# A helical minibinder against an AIG2-like protein

Our target is a gamma-glutamylcyclotransferase AIG2-like domain-containing protein from Novosphingobium, and here is its sequence: MNAPRRFFFYGTLLAGMETALTRRIHAHLRVLGPAQVRGRLVAICDPDGWYPALLPGEGRVIGMLYAARPSFTRATLGELDAYEGCSSRTHGAGEYRRAAIGARLDDGRCRAAQAYRYARPLPRGSLELPGGDFARWLVDTGASSFRQA

Our starting point is a 64-residue minibinder: MTDEEVEETFKELVRLLKSGKKTEDEMDEMLVDFFTSVTASPKLYKKFESMQNELLKLLWEVFN

The predicted pose of the binder on its target:
């Protein structure tokens, strides 16, 4: 069993072992490796920092592919959905929707997985990231990423 | 590809997943090819998005 228990992350959860919640979620995941998906990446500006939005399109978006460990339960999925779906009080709950996606690992292997796609109209001030790499963009610009407690 | 072809392709993938005749790597290649095709087109992705709950549930059952 793999496809429904694989997750592609391209945003703040990649960086984040910084809260008890994100550490708990990551304890149930195993890294498969760096990967890309087809799509369009946008950075959304919030007073508490930037966060990424994955949209359909012909571009490429860079992130990390994970597999759920046997300890990953439906309760774990619920916590992950809540964390990823409620990214900002300014934009409200339900900003993201979990959806099936095709990932290509850097070593060439293809893996069906799930990702959190942006499900609302983009806010004003959103910035296209044509390079598709949110983590690299943060480093290059010095921008702060959004975090949830 | 049309909305009807997206639905037809999804139904065929479901049939193949349930058949047990493909390896996990073969299934992953087929799924990635399909998902990549529909993700490149916002119009096709809207139809595909409407099918997500059923697809994710089935993938859980097949690969569980």
């Amino acid at each position: 069993m793999n496809a429904p228990r694989r997750f592609f992350f391209y945003g703040t959860l990649l960086a984040g072992m910084e809260t008890a919640l994100t550490r708990r979620i990551h304890a149930h995941l195993r890294v498969l490796g760096p990967a890309q998906v087809r799509g369009r990446l946008v950075a959304i500006c919030d007073p508490d920092g930037w966060y990424p939005a994955l949209l359909p399109g012909e571009g490429r978006v860079i992130g990390m592919l994970y597999a759920a460990r046997p300890s990953f339960t439906r309760a774990t999925l619920g916590e992950l959905d809540a964390y990823e779906g409620c990214s900002s009080r300014t934009h409200g709950a339900g900003e993201y929707r979990r959806a099936a996606i095709g990932a290509r690992l850097d070593d060439g292997r293809c893996r069906a997985a799930q990702a959190y796609r942006y499900a609302r109209p983009l806010p004003r001030g959103s910035l296209e990231l044509p390079g598709g790499d949110f983590a690299r963009w943060l480093v290059d610009t010095g921008a702060s990423s959004f975090r949830q407690a | 590809m049309t909305d009807e072809e997206v639905e037809e392709t999804f139904k065929e993938l479901v049939r193949l997943l349930k058949s047990g005749k493909k390896t996990e790597d073969e299934m992953d290649e087929m799924l990635v090819d399909f998902f990549t095709s529909v993700t490149a087109s916002p119009k096709l992705y809207k139809k595909f998005e409407s099918m997500q709950n059923e697809l994710l549930k089935l993938l859980w059952e097949v690969f569980n």

## The site

The binder lays helices 2 and 3 across the target's strands and neighboring loops. In the middle, the target offers small residues such as A100, G102 and A112, and the binder covers that area with L31, V32, F35 and L56. Around it stand target arginines, including R6, R38, R111 and R117. On one side, binder T39 and Y45 meet the target loop carrying P56 and G57. On the other, binder W60 lies against the target's N-terminal segment.

Every structure and binding outcome I describe comes from prediction, and none has been measured. Each design is made from the best one so far, which I call the parent sequence.

## The binder's tail and helix 2

We begin at the binder's C-terminus. With N64D in place, predicted binding rises. N64 only grazes target M1, and D64 has no lasting partner. New contacts appear elsewhere: binder T39 meets target P56, binder L56 meets target R98, and binder L59 makes a backbone hydrogen bond with target A3. Extra negative charge may suit this arginine-rich surface, but the local contacts don't explain the gain. This design becomes the parent sequence.

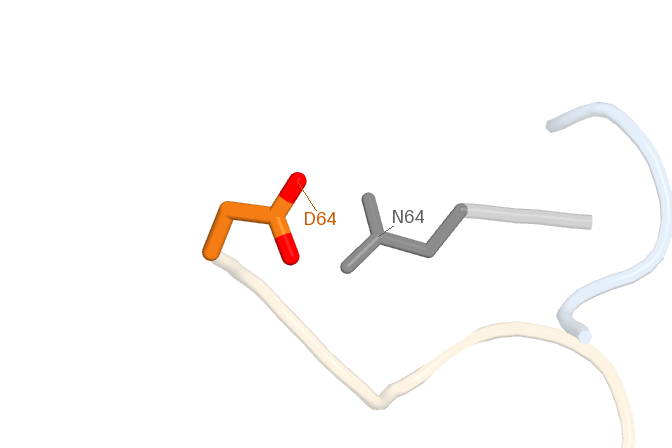
N64D, with the old binder laid onto the new pose, the old side chain gray and the new one orange; target residues, blue in close-ups, are too distant to appear here. Each close-up shows one of several predicted models, with close polar atoms joined by dashes; a bond that most other predictions lack is treated as absent in the text.

Next comes D28S/E29D, in helix 2. Basically, this pair pushes predicted binding upward. Binder D28 has salt bridges to target R6 and R111 and a hydrogen bond to the A112 backbone, and serine gives them all up. Binder E29 rests against target C110, which both new residues merely brush. The binder also shifts, bringing its T39 and A40 against target R38 and its P42 against target P56, while its L31 and Q52 lose contacts. Perhaps the new seating outweighs the losses, though we can't credit either change alone. We carry both forward.

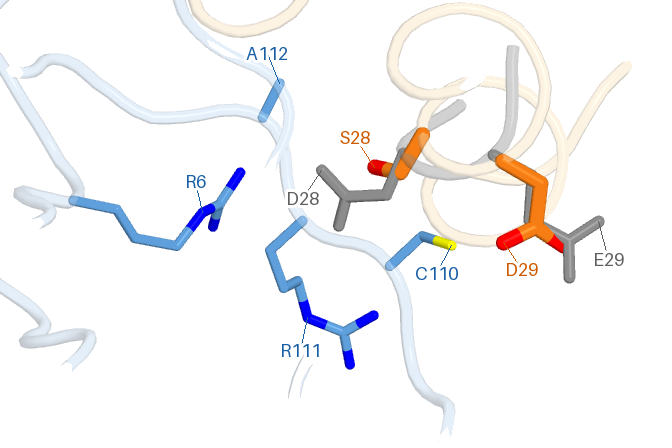
D28S/E29D beside target R6, C110, R111 and A112.

Now take K57E/D64N. Computationally, the binder carrying this pair binds comparably to the parent sequence. A backbone hydrogen bond from binder K57 to target N2 gives way to a faint touch between E57 and target Q114. Position 64 trades a glancing contact with target R5 for one with P4. Notice that the asparagine returns at no evident cost in this pairing. We keep neither change.

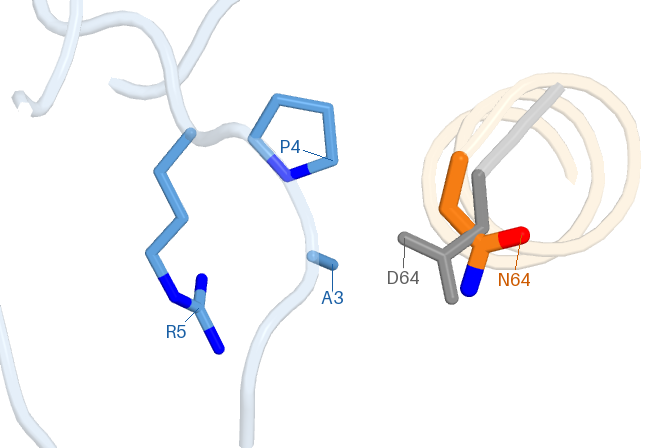
D64N near target A3, P4 and R5.

The effect of T36F on predicted binding, judged against the parent sequence, is neutral. The threonine leans on target R38, and the phenyl ring keeps that contact while spreading over V37, G102 and R104. Binder A40 gains target E58, and binder P42 loses target G57. Covering more surface is evidently not enough here, so T36 stays.

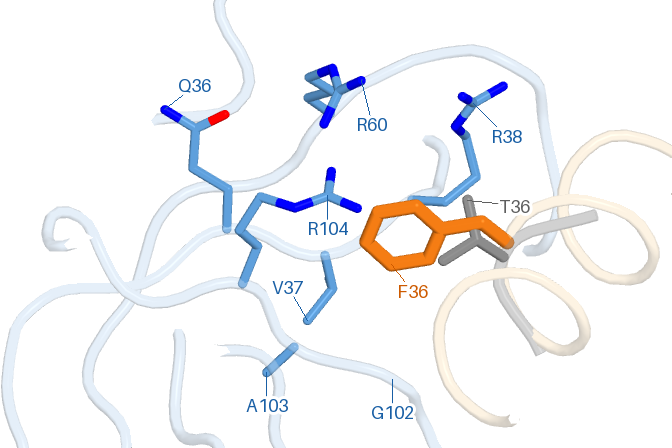
T36F among target residues including V37, R38, G102 and R104.

## The target's P56 loop and A100 strand

We move to helix 3. With P42L/Y45D in place, predicted binding falls steeply. In the parent sequence, binder P42 nestles against target P56 and G57, while Y45 lies against target P56 and R117 and hydrogen-bonds to that arginine. L42 hardly reaches P56, and D45 holds on to nothing. Binder T39 also loses its backbone hydrogen bond to target G57.

You might expect an aspartate to suit a nearby arginine, but it is probably too short to replace the tyrosine's ring and hydroxyl. Losing the rigid proline may also unsettle the start of the helix. We can't divide the blame, and both changes are dropped.

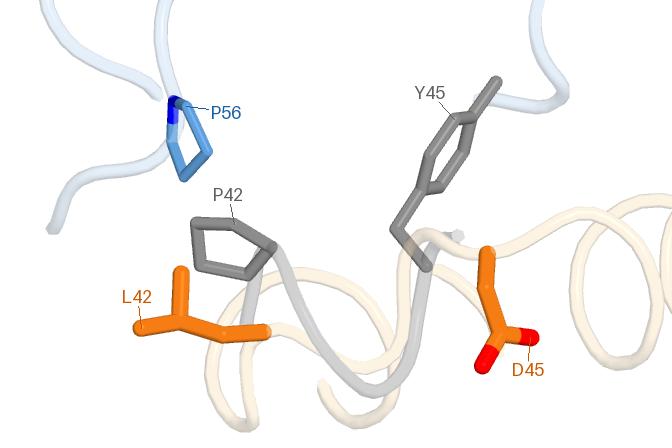
P42L/Y45D near target P56, with the old binder laid onto the new pose.

The next design is S28D/Q52M. Basically, these changes push modelled binding upward. The restored D28 regains its salt bridge to target R6, its contact with R111 and its hydrogen bond to the A112 backbone. Where binder Q52 only skims target A100, methionine settles against it, plausibly because a flexible nonpolar chain fits well over an alanine. Binder F35 also picks up target A112, and binder W60 picks up target R6, although T39 leaves target R38.

Position 28 has now gone in both directions in improved designs, each time with a companion, so be careful about crediting the aspartate. This design becomes the parent sequence.

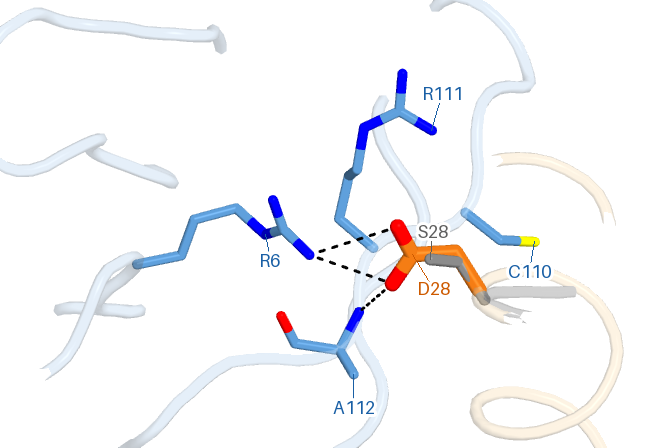
S28D beside target R6, C110, R111 and A112.

## The polar contacts of helix 2

Consider D29E/D33E, which lengthens each acid by one carbon. Computationally, this binder does about as well as the parent sequence. Position 29 goes from grazing target C110 to resting on it, while position 33 loses its salt bridge to target R104. The effects may cancel, or both may be small. We keep the aspartates.

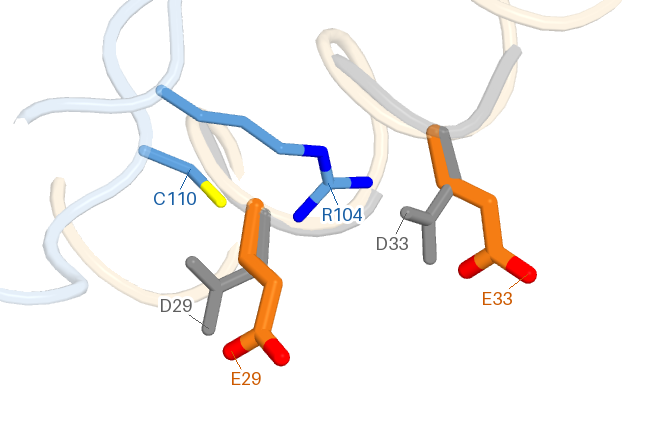
D29E/D33E with target R104 and C110.

For D25S, the predicted effect on binding, judged against the parent sequence, is neutral. Binder D25 forms a salt bridge with target R111, which the serine scarcely reaches. Because this change comes alone, we can infer that the bridge adds little, as is common for charge pairs open to water. The parent sequence stands.

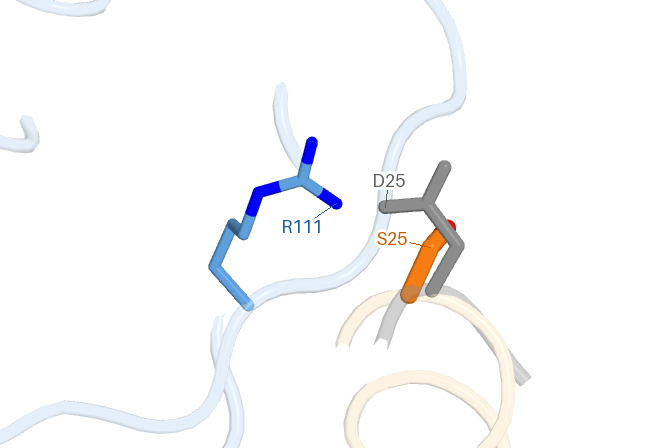
D25S next to target R111.

With T36M/E49A in place, computed binding stays level. Binder T36 touches target R38 and hydrogen-bonds to R104, whereas methionine lies against R38 and A103. Over in helix 3, alanine removes the salt bridge from E49 to target R117. Once again a larger, greasier residue at position 36 comes with no net gain, and we adopt neither change.

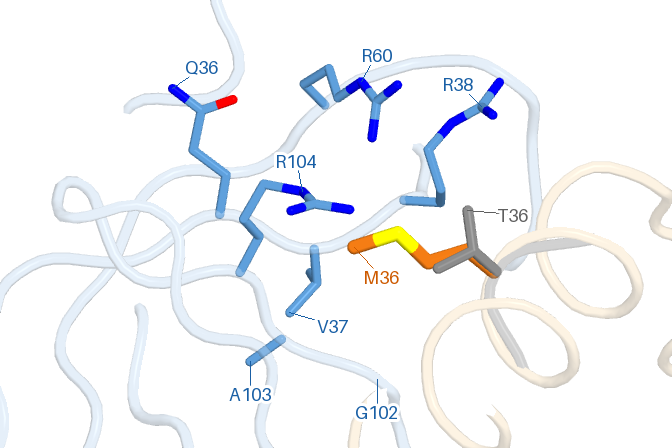
T36M among target residues including R38, A103 and R104.

## Around the target's A100 and A112

Now we try M52K on its own. Basically, it pushes predicted binding downward. The methionine's nonpolar contact with target A100 is replaced by a hydrogen bond from lysine to that residue's backbone. Binder E49 and E61 gain contacts, but binder Y45 loses its hydrogen bond to target R117, and A40 and P42 lose contacts too. My reading is that nonpolar packing is worth more here than the new bond, and that positive charge may be unwelcome among the target's arginines. M52 stays.

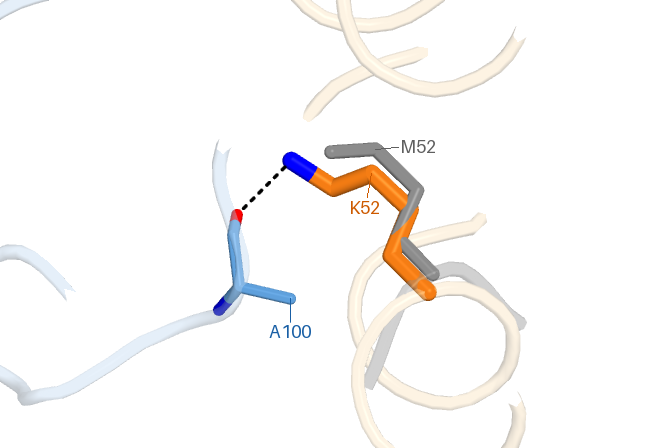
M52K beside target A100.

Computationally, the binder carrying L59F binds much like the parent sequence. The leucine lightly touches target R6 and A112, and the phenylalanine sits more firmly on A112. Meanwhile binder D28 gains a salt bridge to target R111, and binder W60 loses target R6. The ring seems to redistribute contacts without improving the whole, so we keep L59.

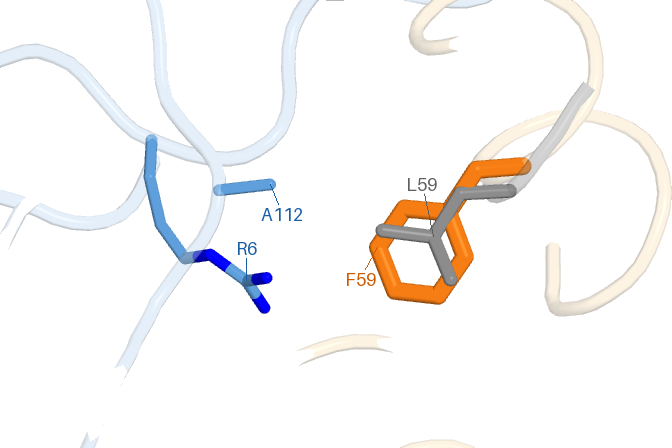
L59F with target R6 and A112.

The effect of D28N/D64V on modelled binding, set against the parent sequence, is neutral. Asparagine keeps the aspartate's contact with target R111 and its bond to the A112 backbone, and the salt bridge to R6 becomes a hydrogen bond. At the tail, valine brushes target A3 and P4 where aspartate brushes R5. Both negative charges go, which suggests that neither is essential in this setting. The parent sequence is unchanged.

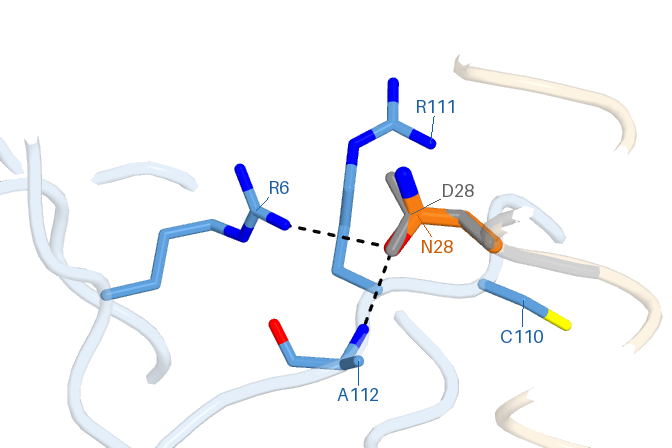
D28N beside target R6, C110, R111 and A112.

With T39L/M52I in place, predicted binding falls a long way. Binder T39 sits against target P56 and makes a backbone-to-backbone hydrogen bond with G57. Leucine loses both and meets target R117 instead. Isoleucine at 52 keeps only a slight touch on target A100, and the salt bridge from binder E49 to target R117 disappears. The bulkier leucine may pry the backbone off the loop, and the branched isoleucine may lack methionine's reach. Either could be responsible, and we discard both.

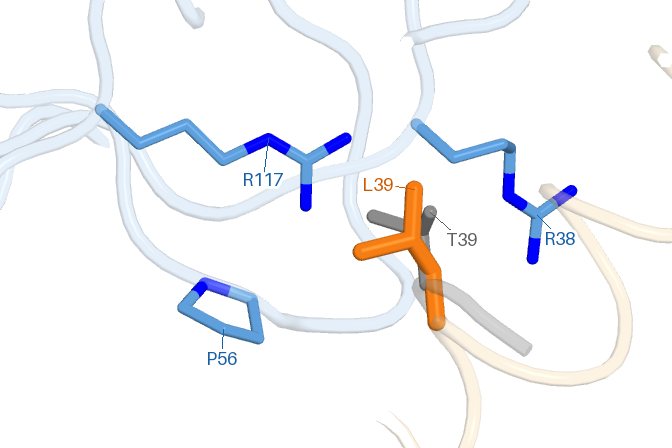
T39L among target R38, P56 and R117.

## The rim of the site

Here is E24P/E49A. Basically, the pair moves predicted binding neither up nor down. Binder E24 gives up salt bridges to target R5 and R6, E49 gives up its bridge to target R117, and neither replacement finds a steady partner. Binder W60 also sheds some contacts. These charge pairs appear dispensable, but removing them gains nothing, so the parent sequence stays.

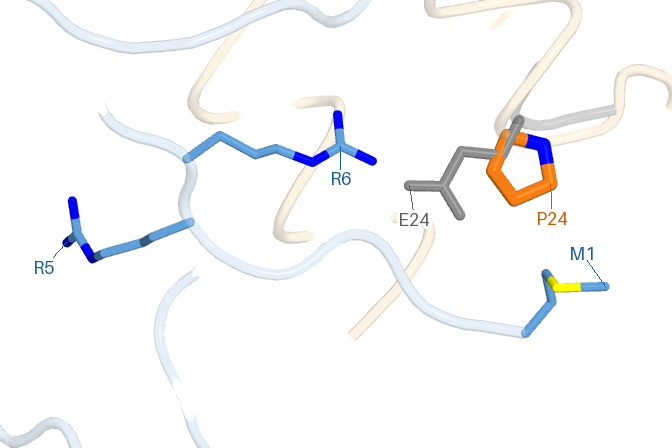
E24P near target M1, R5 and R6.

Computationally, the binder carrying W60L binds on a par with the parent sequence. The tryptophan spreads across target P4, R5, R6, A113 and Q114, while leucine rests only on A3. Binder E24 also loses its bridge to target R5. The contacts don't explain why so large a loss is tolerated. We retain W60.

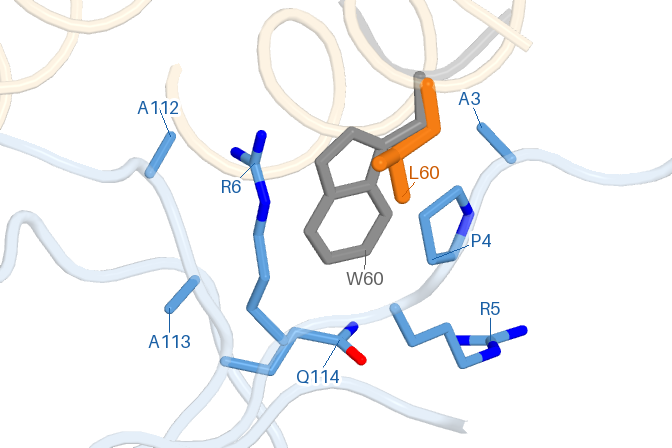
W60L with target residues including A3, P4, R5, R6, A113 and Q114.

The effect of A40R on predicted binding, relative to the parent sequence, is neutral. The alanine touches target R38. Arginine keeps that contact and adds a salt bridge to target E58, but it also puts its own positive charge close to R38. Attraction and repulsion plausibly cancel, and we leave A40 alone.

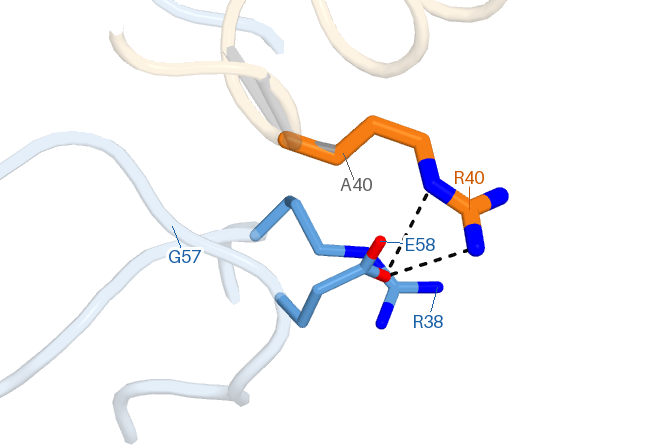
A40R beside target R38, G57 and E58.

## The whole interface

The best design overall is the one produced by S28D/Q52M, and its predicted binding is far better than the start's, with a confidently modelled interface. Because position 28 returns to aspartate, its net changes are E29D/Q52M/N64D.

Here is its sequence: MTDEEVEETFKELVRLLKSGKKTEDEMDDMLVDFFTSVTASPKLYKKFESMMNELLKLLWEVFD

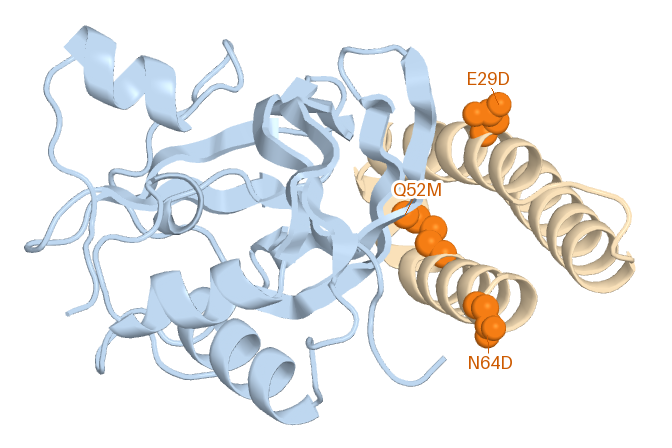
The whole final complex, with the target pale blue, the binder pale orange and the side chains of E29D/Q52M/N64D as orange spheres.

So what does this target want? The predictions favor a nonpolar face over its small strand residues. Binder V32, F35 and L56 supply much of that face, though none is varied here. Position 52 has direct evidence: methionine against target A100 is preferred to lysine.

They also favor a close fit at the target's P56 loop, with a compact threonine at binder position 39, proline at 42 and tyrosine at 45 reaching target R117. Both steep losses in predicted binding disturb this region and break the backbone bond to target G57. Both come from paired changes, so protect the group as a whole.

Acids complement the surrounding arginines, but the salt bridges from binder positions 24, 25, 33 and 49 can be lost in designs that hold level. At 28, either aspartate or asparagine reaches the target backbone. The aspartates at 29 and 64 arrive in improved designs, yet later pairs replace them at no evident cost. Extra bulk at 36, 40 or 59 brings no predicted gain, and 60 tolerates a smaller side chain. What the predictions tell us to avoid is lysine at 52 and changes that pull the binder away from the P56 loop.